# Swapping residues in a nanobody against a clostridial protein

The target is a putative sterol carrier protein from Clostridia, or possibly one domain of it.

Target sequence: MSVKEEIYSFCEKMNTDPGHMEDKDLTFQVNLKESGPIQMVIKDAQITVYEDCPHTPELTLTISDDDYSKLLKNQLNTTVGLMTGKVKVDRVDKALRLLEVVKQYY

Starting nanobody, numbered sequentially like the target: QVQLVESGGGSVQAGGSLRLSCAASGSTASSYNKAWFRQAPGKGREGVAVILDRPYYADAVKGRFTISQDNAKNTLYLQMNSLKPEDTAMYYCAAFKTERDPNTGNLEITELYWGQGTQVTVSS

Predicted starting complex, target first:
Amino acid sequence: MSVKEEIYSFCEKMNTDPGHMEDKDLTFQVNLKESGPIQMVIKDAQITVYEDCPHTPELTLTISDDDYSKLLKNQLNTTVGLMTGKVKVDRVDKALRLLEVVKQYY
Amino acid sequence: QVQLVESGGGSVQAGGSLRLSCAASGSTASSYNKAWFRQAPGKGREGVAVILDRPYYADAVKGRFTISQDNAKNTLYLQMNSLKPEDTAMYYCAAFKTERDPNTGNLEITELYWGQGTQVTVSS
């Protein structure tokens, strides 16, 4: 399964149980080192994927495809990854808030 | 609360060395994990080195940078050798706490404080 397929599958799971996304509105972009940029929008307790990245993101992450796949599977040490540059973010505070939502769906 | 003040930045030619310091203050400062981050103009902030159970380094700096601390002085250091123009950035000290999330098993950051940064400029 490609990392893009994993993203869609994860977002479908989030939309099936949307309560953890209440009051968590955020536009974020993942710059996948191998597959290129992909954008997600959490709004009104729904998450939507945009491969064409049409909006200005509030948070941008840069990460390899493999590491993002591991992150979605709860297989990445996100604290060490952040502290050693495996995950690069422009807003560390917003990245931590997003992780609080994502971890509810492991 | 933790306050962090970086020093030791400056301009140096490629191949040179600098030693950064971060003075941590506050009654609980010694209980925080500490790390160095950097941010180049127009880029996101990225981790450089951290002390947890042992030192960890970004791949770009392994073998060139050494993180250390003096617990008696609540001071974190970054020895930077063999500097390259790509190392040019504002360097920030960070202090953070973690807790293990029982549902995920991960150590997750629960508090994070930043210093104001110290500029490092490496010319060719």
């Amino acid at each position: 399964m490609s990392v893009k397929e994993e993203i869609y599958s994860f977002c479908e799971k989030m939309n099936t149980d949307p309560g953890h996304m209440e009051d968590k509105d955020l536009t974020f972009q993942v710059n996948l080192k191998e597959s290129g940029p992909i954008q997600m929008v959490i709004k009104d307790a729904q998450i939507t994927v945009y491969e064409d990245c049409p909006h200005t993101p509030e948070l941008t992450l840069t990460i390899s495809d493999d590491d993002y796949s591991k992150l979605l599977k709860n297989q990445l040490n996100t604290t060490v990854g952040l502290m050693t540059g495996k995950v690069k973010v422009d807003r560390v505070d917003k990245a931590l808030r997003l992780l609080e939502v994502v971890k509810q769906y492991y | 609360q933790v306050q962090l003040v970086e020093s030791g930045g400056g301009s140096v030619q490629a191949g040179g060395s600098l030693r950064l310091s971060c003075a941590a203050s506050g009654s609980t400062a010694s209980s925080y994990n500490k790390a160095w981050f950097r941010q180049a103009p127009g880029k996101g902030r990225e981790g450089v080195a951290v002390i947890l159970d042992r030192p960890y380094y970004a791949d770009a700096v392994k073998g060139r940078f050494t993180i250390s601390q003096d617990n008696a002085k609540n001071t974190l250091y970054l020895q930077m050798n063999s500097l390259k123009p790509e190392d040019t950035a504002m360097y920030y000290c960070a202090a953070f706490k973690t807790e293990r999330d029982p549902n995920t098993g991960n150590l997750e950051i629960t508090e994070l404080y930043w210093g104001q940064g110290t500029q490092v400029t490496v010319s060719s």

All structures and binding changes here are computer predictions, not laboratory measurements.

## Mutant 1: D101S, T104V and L112I

Three swaps fall in the nanobody's CDR3 loop. D101 forms a salt bridge with the target's K103. T104 hydrogen-bonds through its backbone to the target's N74 and lies against K103 and Y106, while L112 rests on the target's V92.

It seems that these swaps, when placed in the starting design, are unfavorable to predicted binding, so they are dropped. The salt bridge disappears, valine touches N74 without a hydrogen bond, and isoleucine only grazes the target's V92 and L96. Lost polar contacts may be responsible, but no single swap can be blamed.

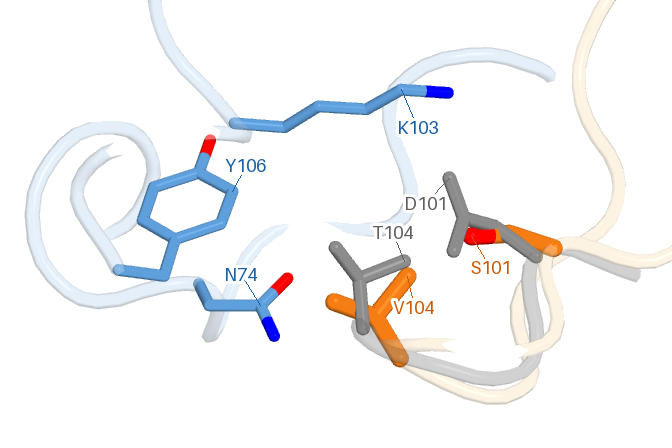
T104V and D101S near the target's N74, K103 and Y106, with old side chains in gray, new ones in orange and target residues in blue. In every panel, a dashed line is a polar contact in that particular model; a bond that most other predictions lack is treated as absent in the text.

## Mutant 2: T104S, L107Q and E108W

In CDR3, T104 and L107 make backbone hydrogen bonds to the target's N74 and T79, respectively. E108 lies against the target's K103 and forms a salt bridge with it.

In silico, this variant's affinity improves over the starting design, and it becomes the running best. Serine hydrogen-bonds to N74, glutamine keeps the backbone bond to T79, and tryptophan covers the target's L99, K103 and Y106. Both E108 and D101 lose their salt bridges to K103, so those pairings appear dispensable. A broad ring against the lysine's hydrocarbon stem may compensate, although the three swaps share the credit.

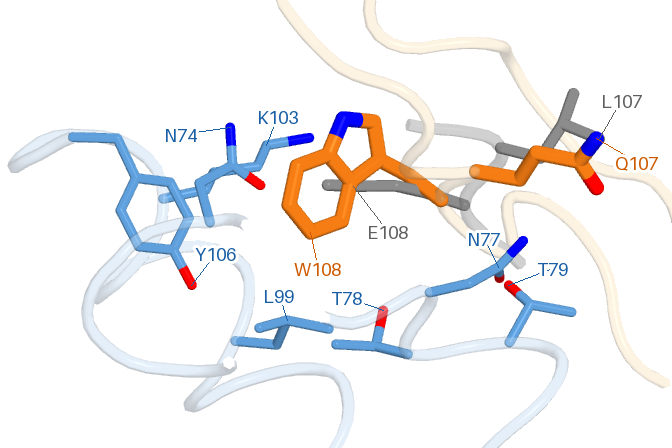
E108W and L107Q with target residues including T79, L99, K103 and Y106.

## Mutant 3: G105F, N106D and L112V

In CDR3, G105 brushes the target's N77, and L112 now only skims its V92 and L96. The nanobody's N106 hydrogen-bonds to the target's N74 and T78 and to the backbones of L76 and T78.

Computed for these swaps: much weaker binding to the target. Phenylalanine and valine make only marginal contact. Aspartate touches N77 but keeps only the hydrogen bond to the T78 backbone. Its side chain cannot donate hydrogen bonds as asparagine's does, which may explain part of the loss.

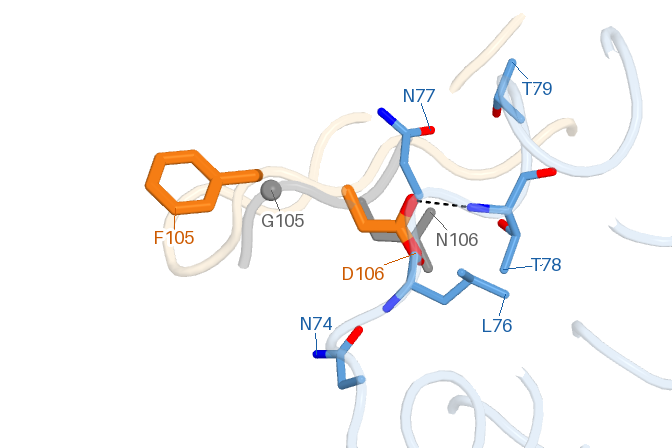
N106D and G105F beside the target's N74, L76, N77, T78 and T79.

## Mutant 4: Y56K, F96K and L112F

Y56 in CDR2 rests on the target's V80. In CDR3, F96 lies against the target's T79 and M83, and L112 lightly touches its V92 and L96.

It seems that this trio, when placed in the running best, is highly unfavorable to predicted binding. The complex cannot be modelled reliably, so the new contacts are unknown. Bringing charged lysines to a largely nonpolar surface is one plausible cause.

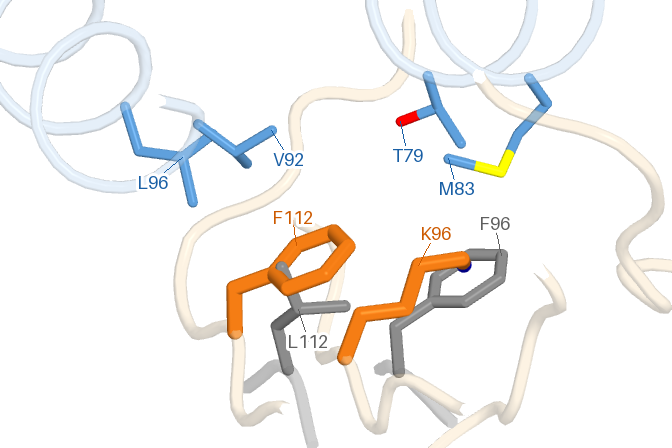
F96K and L112F with the target's T79, M83, V92 and L96.

## Mutant 5: K34M

K34 in CDR1 has no consistent contact with the target.

In silico, the K34M variant's affinity is on par with the running best, and lysine stays. Methionine makes no lasting contact either, which probably explains why removing the charge matters little.

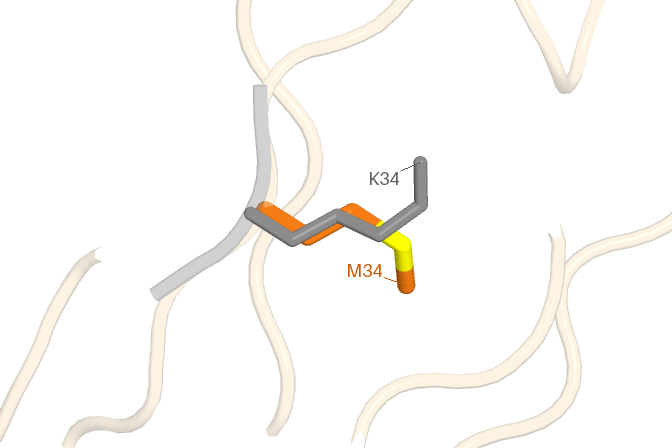
K34M, with no target residue close enough to be drawn.

## Mutant 6: V50D, F96P and I109F

V50 in CDR2 and F96 and I109 in CDR3 all touch the target's M83. Both CDR3 residues also meet its T79, and I109 reaches its L96.

Computed for this combination: far weaker binding to the target. No trustworthy arrangement of the complex emerges. Aspartate beside a methionine, proline's backbone constraint and a bulkier residue at 109 could each disturb this hydrophobic cluster.

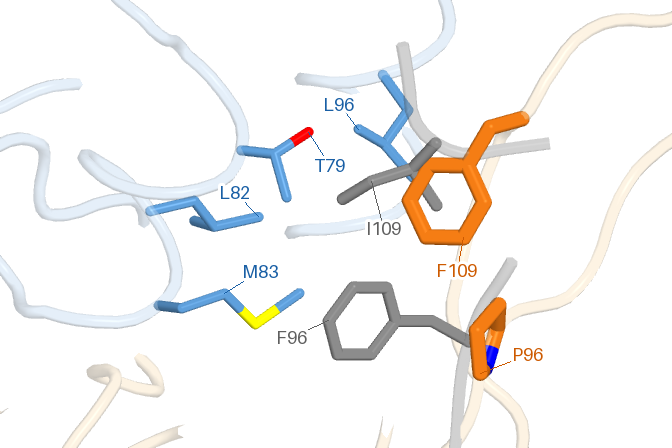
I109F and F96P, with the variant laid onto the earlier design's pose, near the target's T79, L82, M83 and L96.

## Mutant 7: W108M

W108 in CDR3 spans the target's L99, K103 and Y106.

It seems that W108M, when placed in the running best, is unfavorable to predicted binding. Methionine retains only the L99 contact, and the nanobody's S104 and N106 lose their hydrogen bonds to the target's N74. This lone swap suggests that hydrophobicity is not enough: the broad ring may both cover the target and steady the neighboring loop.

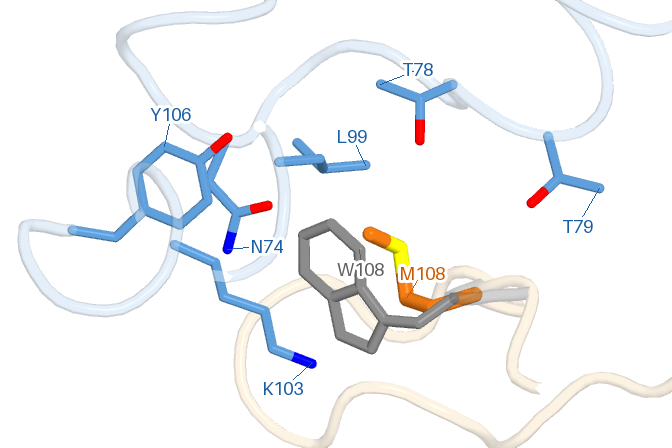
W108M with target residues including N74, L99, K103 and Y106.

## Mutant 8: Y57L, S104F and I109Y

Y57 in CDR2 grazes the target's T84. In CDR3, S104 hydrogen-bonds to the target's N74, and I109 nestles against its T79, M83 and L96.

In silico, this variant's affinity declines relative to the running best. Leucine remains peripheral, phenylalanine meets the target's N77 instead of N74, and tyrosine only skims its L96, E100 and K103. The nanobody's F37 also loses the target's L82, and F96 loses M83. The larger rings may push the nanobody into a poorer position.

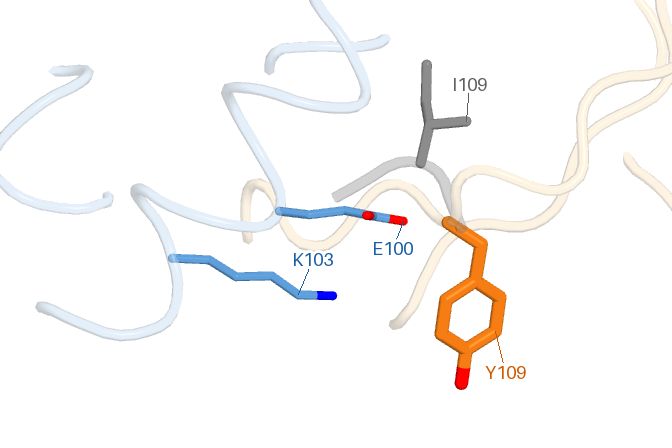
I109Y, with the old binder laid onto the new pose, near the target's E100 and K103.

## Mutant 9: Q107M

Q107 in CDR3 makes a backbone hydrogen bond to the target's T79.

Computed for Q107M: essentially unaltered binding to the target, so glutamine is retained. The bond survives, although the nanobody's F96 slips off T79. A bond made through the backbone plausibly tolerates different side chains.

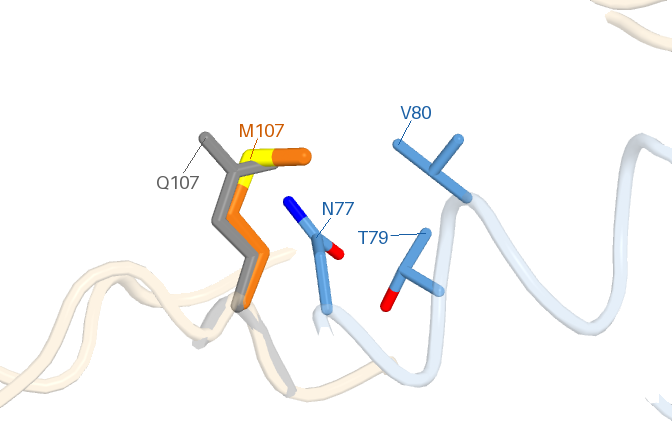
Q107M beside the target's N77, T79 and V80.

## Mutant 10: Y57E

Y57 in CDR2 makes only glancing contact with the target's T84.

It seems that Y57E, when placed in the running best, is inconsequential for predicted binding, and it is not kept. Glutamate is equally peripheral, while the neighboring Y56 gains contact with T84. Position 57 is probably exposed enough to accept a charge.

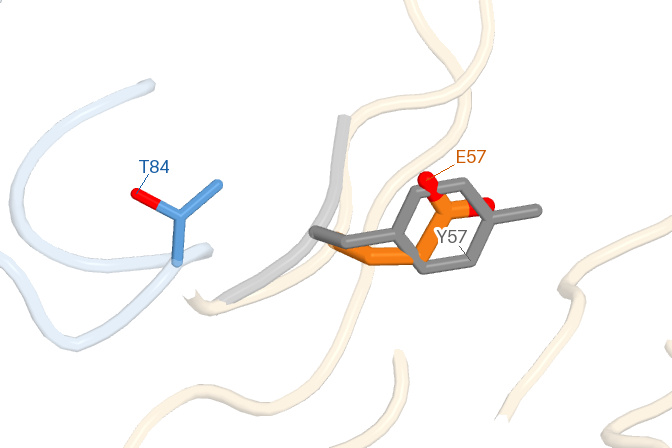
Y57E near the target's T84.

## Mutant 11: G105V

G105 in CDR3 has no side chain and just brushes the target's N77.

In silico, the G105V variant's affinity improves over the running best, which it replaces. Valine settles against the target's Q75 and L76 and makes a backbone hydrogen bond to N77. The nanobody's S104 and Q107 also close in on N74 and N77, respectively. A compact branched side chain probably fills unused space and may stiffen the loop. Phenylalanine in mutant 3 made no such contacts, though other swaps accompanied it.

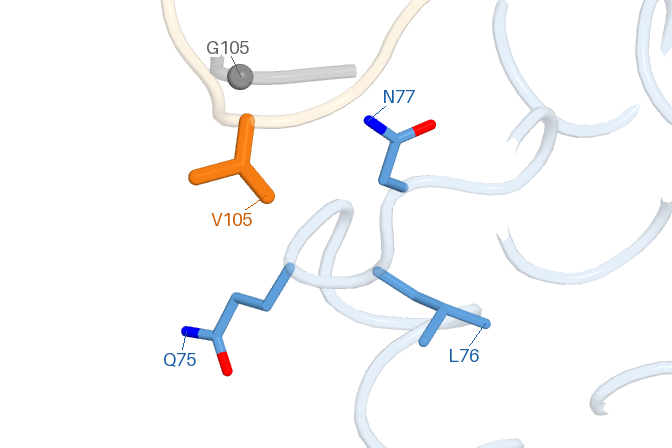
G105V beside the target's Q75, L76 and N77.

## Mutant 12: Y57F

Y57 in CDR2 still sits at the fringe of the target's T84.

Computed for Y57F: about the same binding to the target, so tyrosine stays. Phenylalanine makes the same faint contact. Together with the glutamate result, this suggests that neither the hydroxyl nor the ring contributes much.

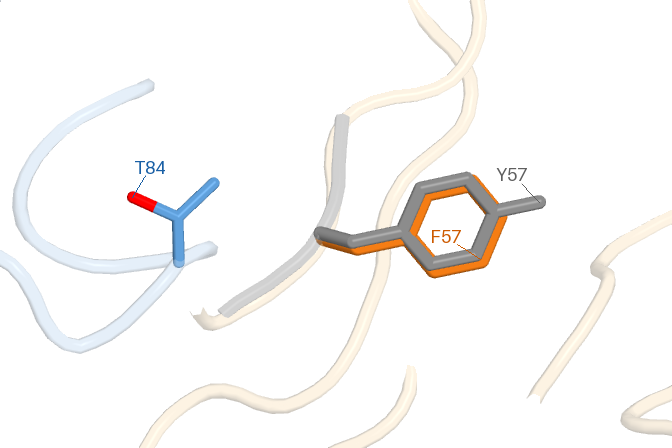
Y57F near the target's T84.

## Mutant 13: F96M

F96, at the base of CDR3, presses against the target's T79 and M83.

It seems that F96M, when placed in the running best, is favorable to predicted binding, and it is carried forward. Methionine touches both residues only lightly, so its own contacts do not explain the gain.

Elsewhere, the nanobody's A35 meets M83, S104 bonds to the target's N74 backbone, and Q107 bonds to its N77. Hydrogen bonds are lost from the nanobody's V48 to M83, V105 to N77 and N106 to L76. A slimmer, flexible, still nonpolar side chain may let the interface settle better.

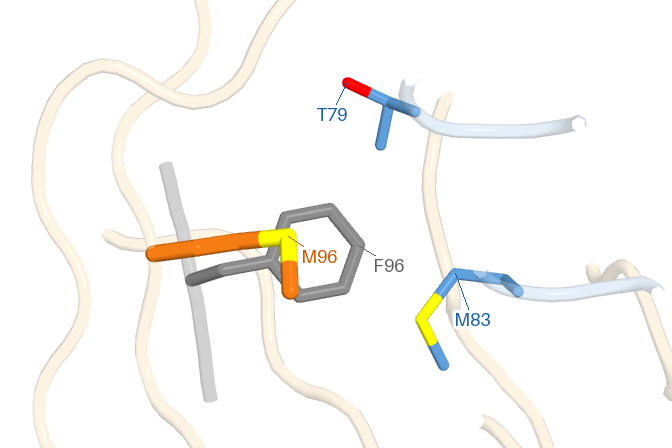
F96M beside the target's T79 and M83.

## Mutant 14: N106F

N106 in CDR3 hydrogen-bonds to the target's N74 and T78, including the T78 backbone.

In silico, the N106F variant's affinity declines sharply relative to the running best. Phenylalanine lies along the target's N74 through N77 but makes none of those bonds. The nanobody's S104 loses contacts with N74, and V105 leaves the target's L76. As the aspartate in mutant 3 hinted, this site appears to need the amide's hydrogen bonding, which added bulk does not replace.

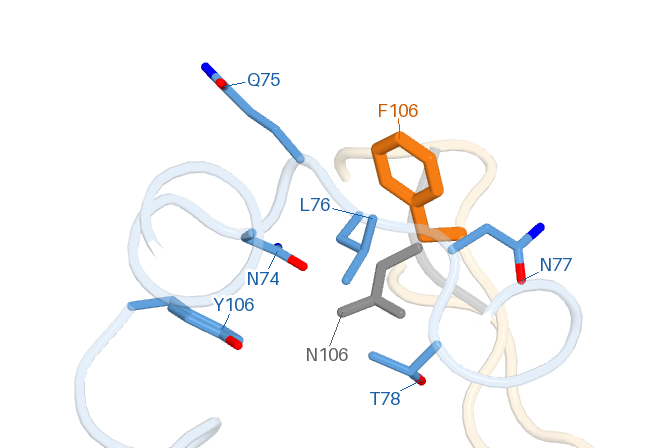
N106F with target residues including N74, Q75, L76, N77 and T78.

## Mutant 15: L112H

L112 in CDR3 now rests against the target's L96.

Computed for L112H: weaker binding to the target. Histidine keeps that contact and adds a hydrogen bond to the target's D93, so the contacts alone do not explain the decline. The cost of stripping water from a polar ring beside a leucine may outweigh the new bond.

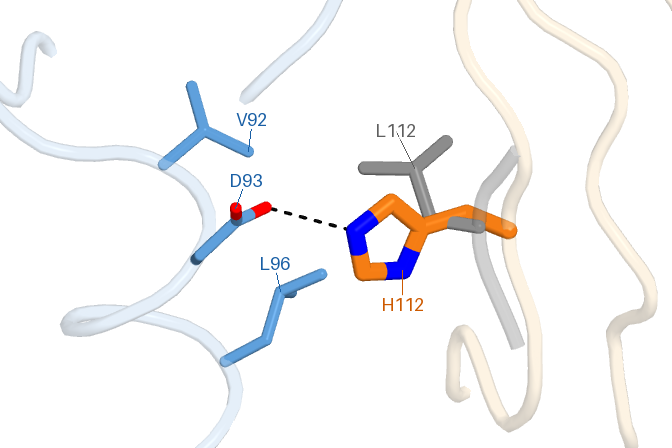
L112H near the target's V92, D93 and L96.

## Mutant 16: A58S, M96F and S104L

A58 in CDR2 skims the target's M83 and T84. In CDR3, M96 lightly touches the target's T79 and M83, while S104 hydrogen-bonds to N74, including its backbone.

It seems that these swaps, when placed in the running best, are strongly unfavorable to predicted binding. The serine at 58 meets T84 and phenylalanine regains its earlier contacts, but the leucine at 104 hardly reaches N74. The nanobody's L112 also loses the target's L96. Undoing F96M and removing the hydroxyl at 104 probably both contribute.

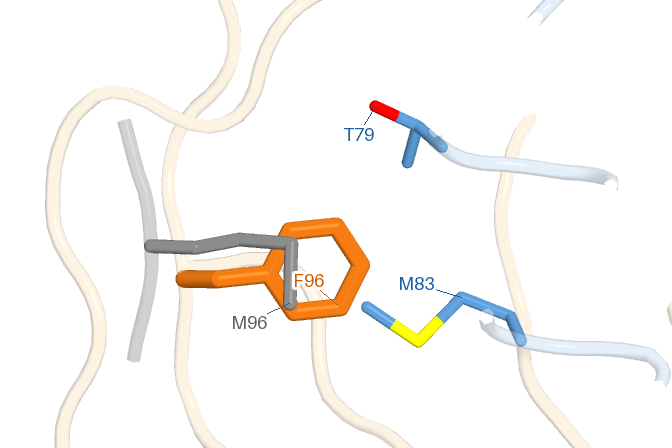
M96F beside the target's T79 and M83.

## What the predictions favor

The best design overall is mutant 13, which carries F96M, T104S, G105V, L107Q and E108W. Its interface is modelled with confidence, and it is predicted to bind far better than the start.

Final sequence: QVQLVESGGGSVQAGGSLRLSCAASGSTASSYNKAWFRQAPGKGREGVAVILDRPYYADAVKGRFTISQDNAKNTLYLQMNSLKPEDTAMYYCAAMKTERDPNSVNQWITELYWGQGTQVTVSS

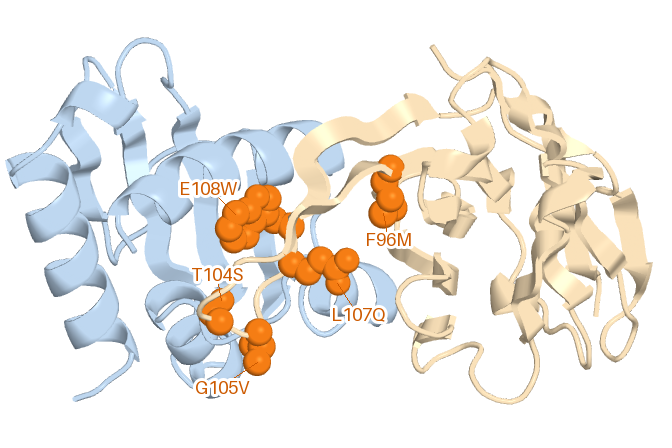
The whole final complex, with the target in pale blue, the nanobody in pale orange and side chains that differ from the start as orange spheres.

Along the target's N74 to T79, the predictions favor precise hydrogen bonding from CDR3. Asparagine at the nanobody's position 106 is especially important, and a small hydroxyl side chain appears to suit 104. Valine at 105 adds contact with the target's Q75 and L76. Position 107 works largely through its backbone and accepts glutamine or methionine.

Against the target's helices, they favor nonpolar side chains of suitable size. The nanobody's A35, F37 and V50 surround the target's M83, with methionine preferred to phenylalanine at nearby position 96. I109 and L112 cover the target's L96, while L52, Y56 and W114 meet its T79, V80 and V92, respectively. Beside the target's K103, tryptophan at 108 is preferred to methionine, and a salt bridge appears unnecessary.

The predictions argue against phenylalanine at 106 and histidine at 112. With less certainty, because the swaps came in groups, they also discourage aspartate at 106, nonpolar residues at 104, aromatic rings at 109, and charges or proline around the target's M83. The swaps tried alone at the nanobody's positions 34 and 57 offer little either way.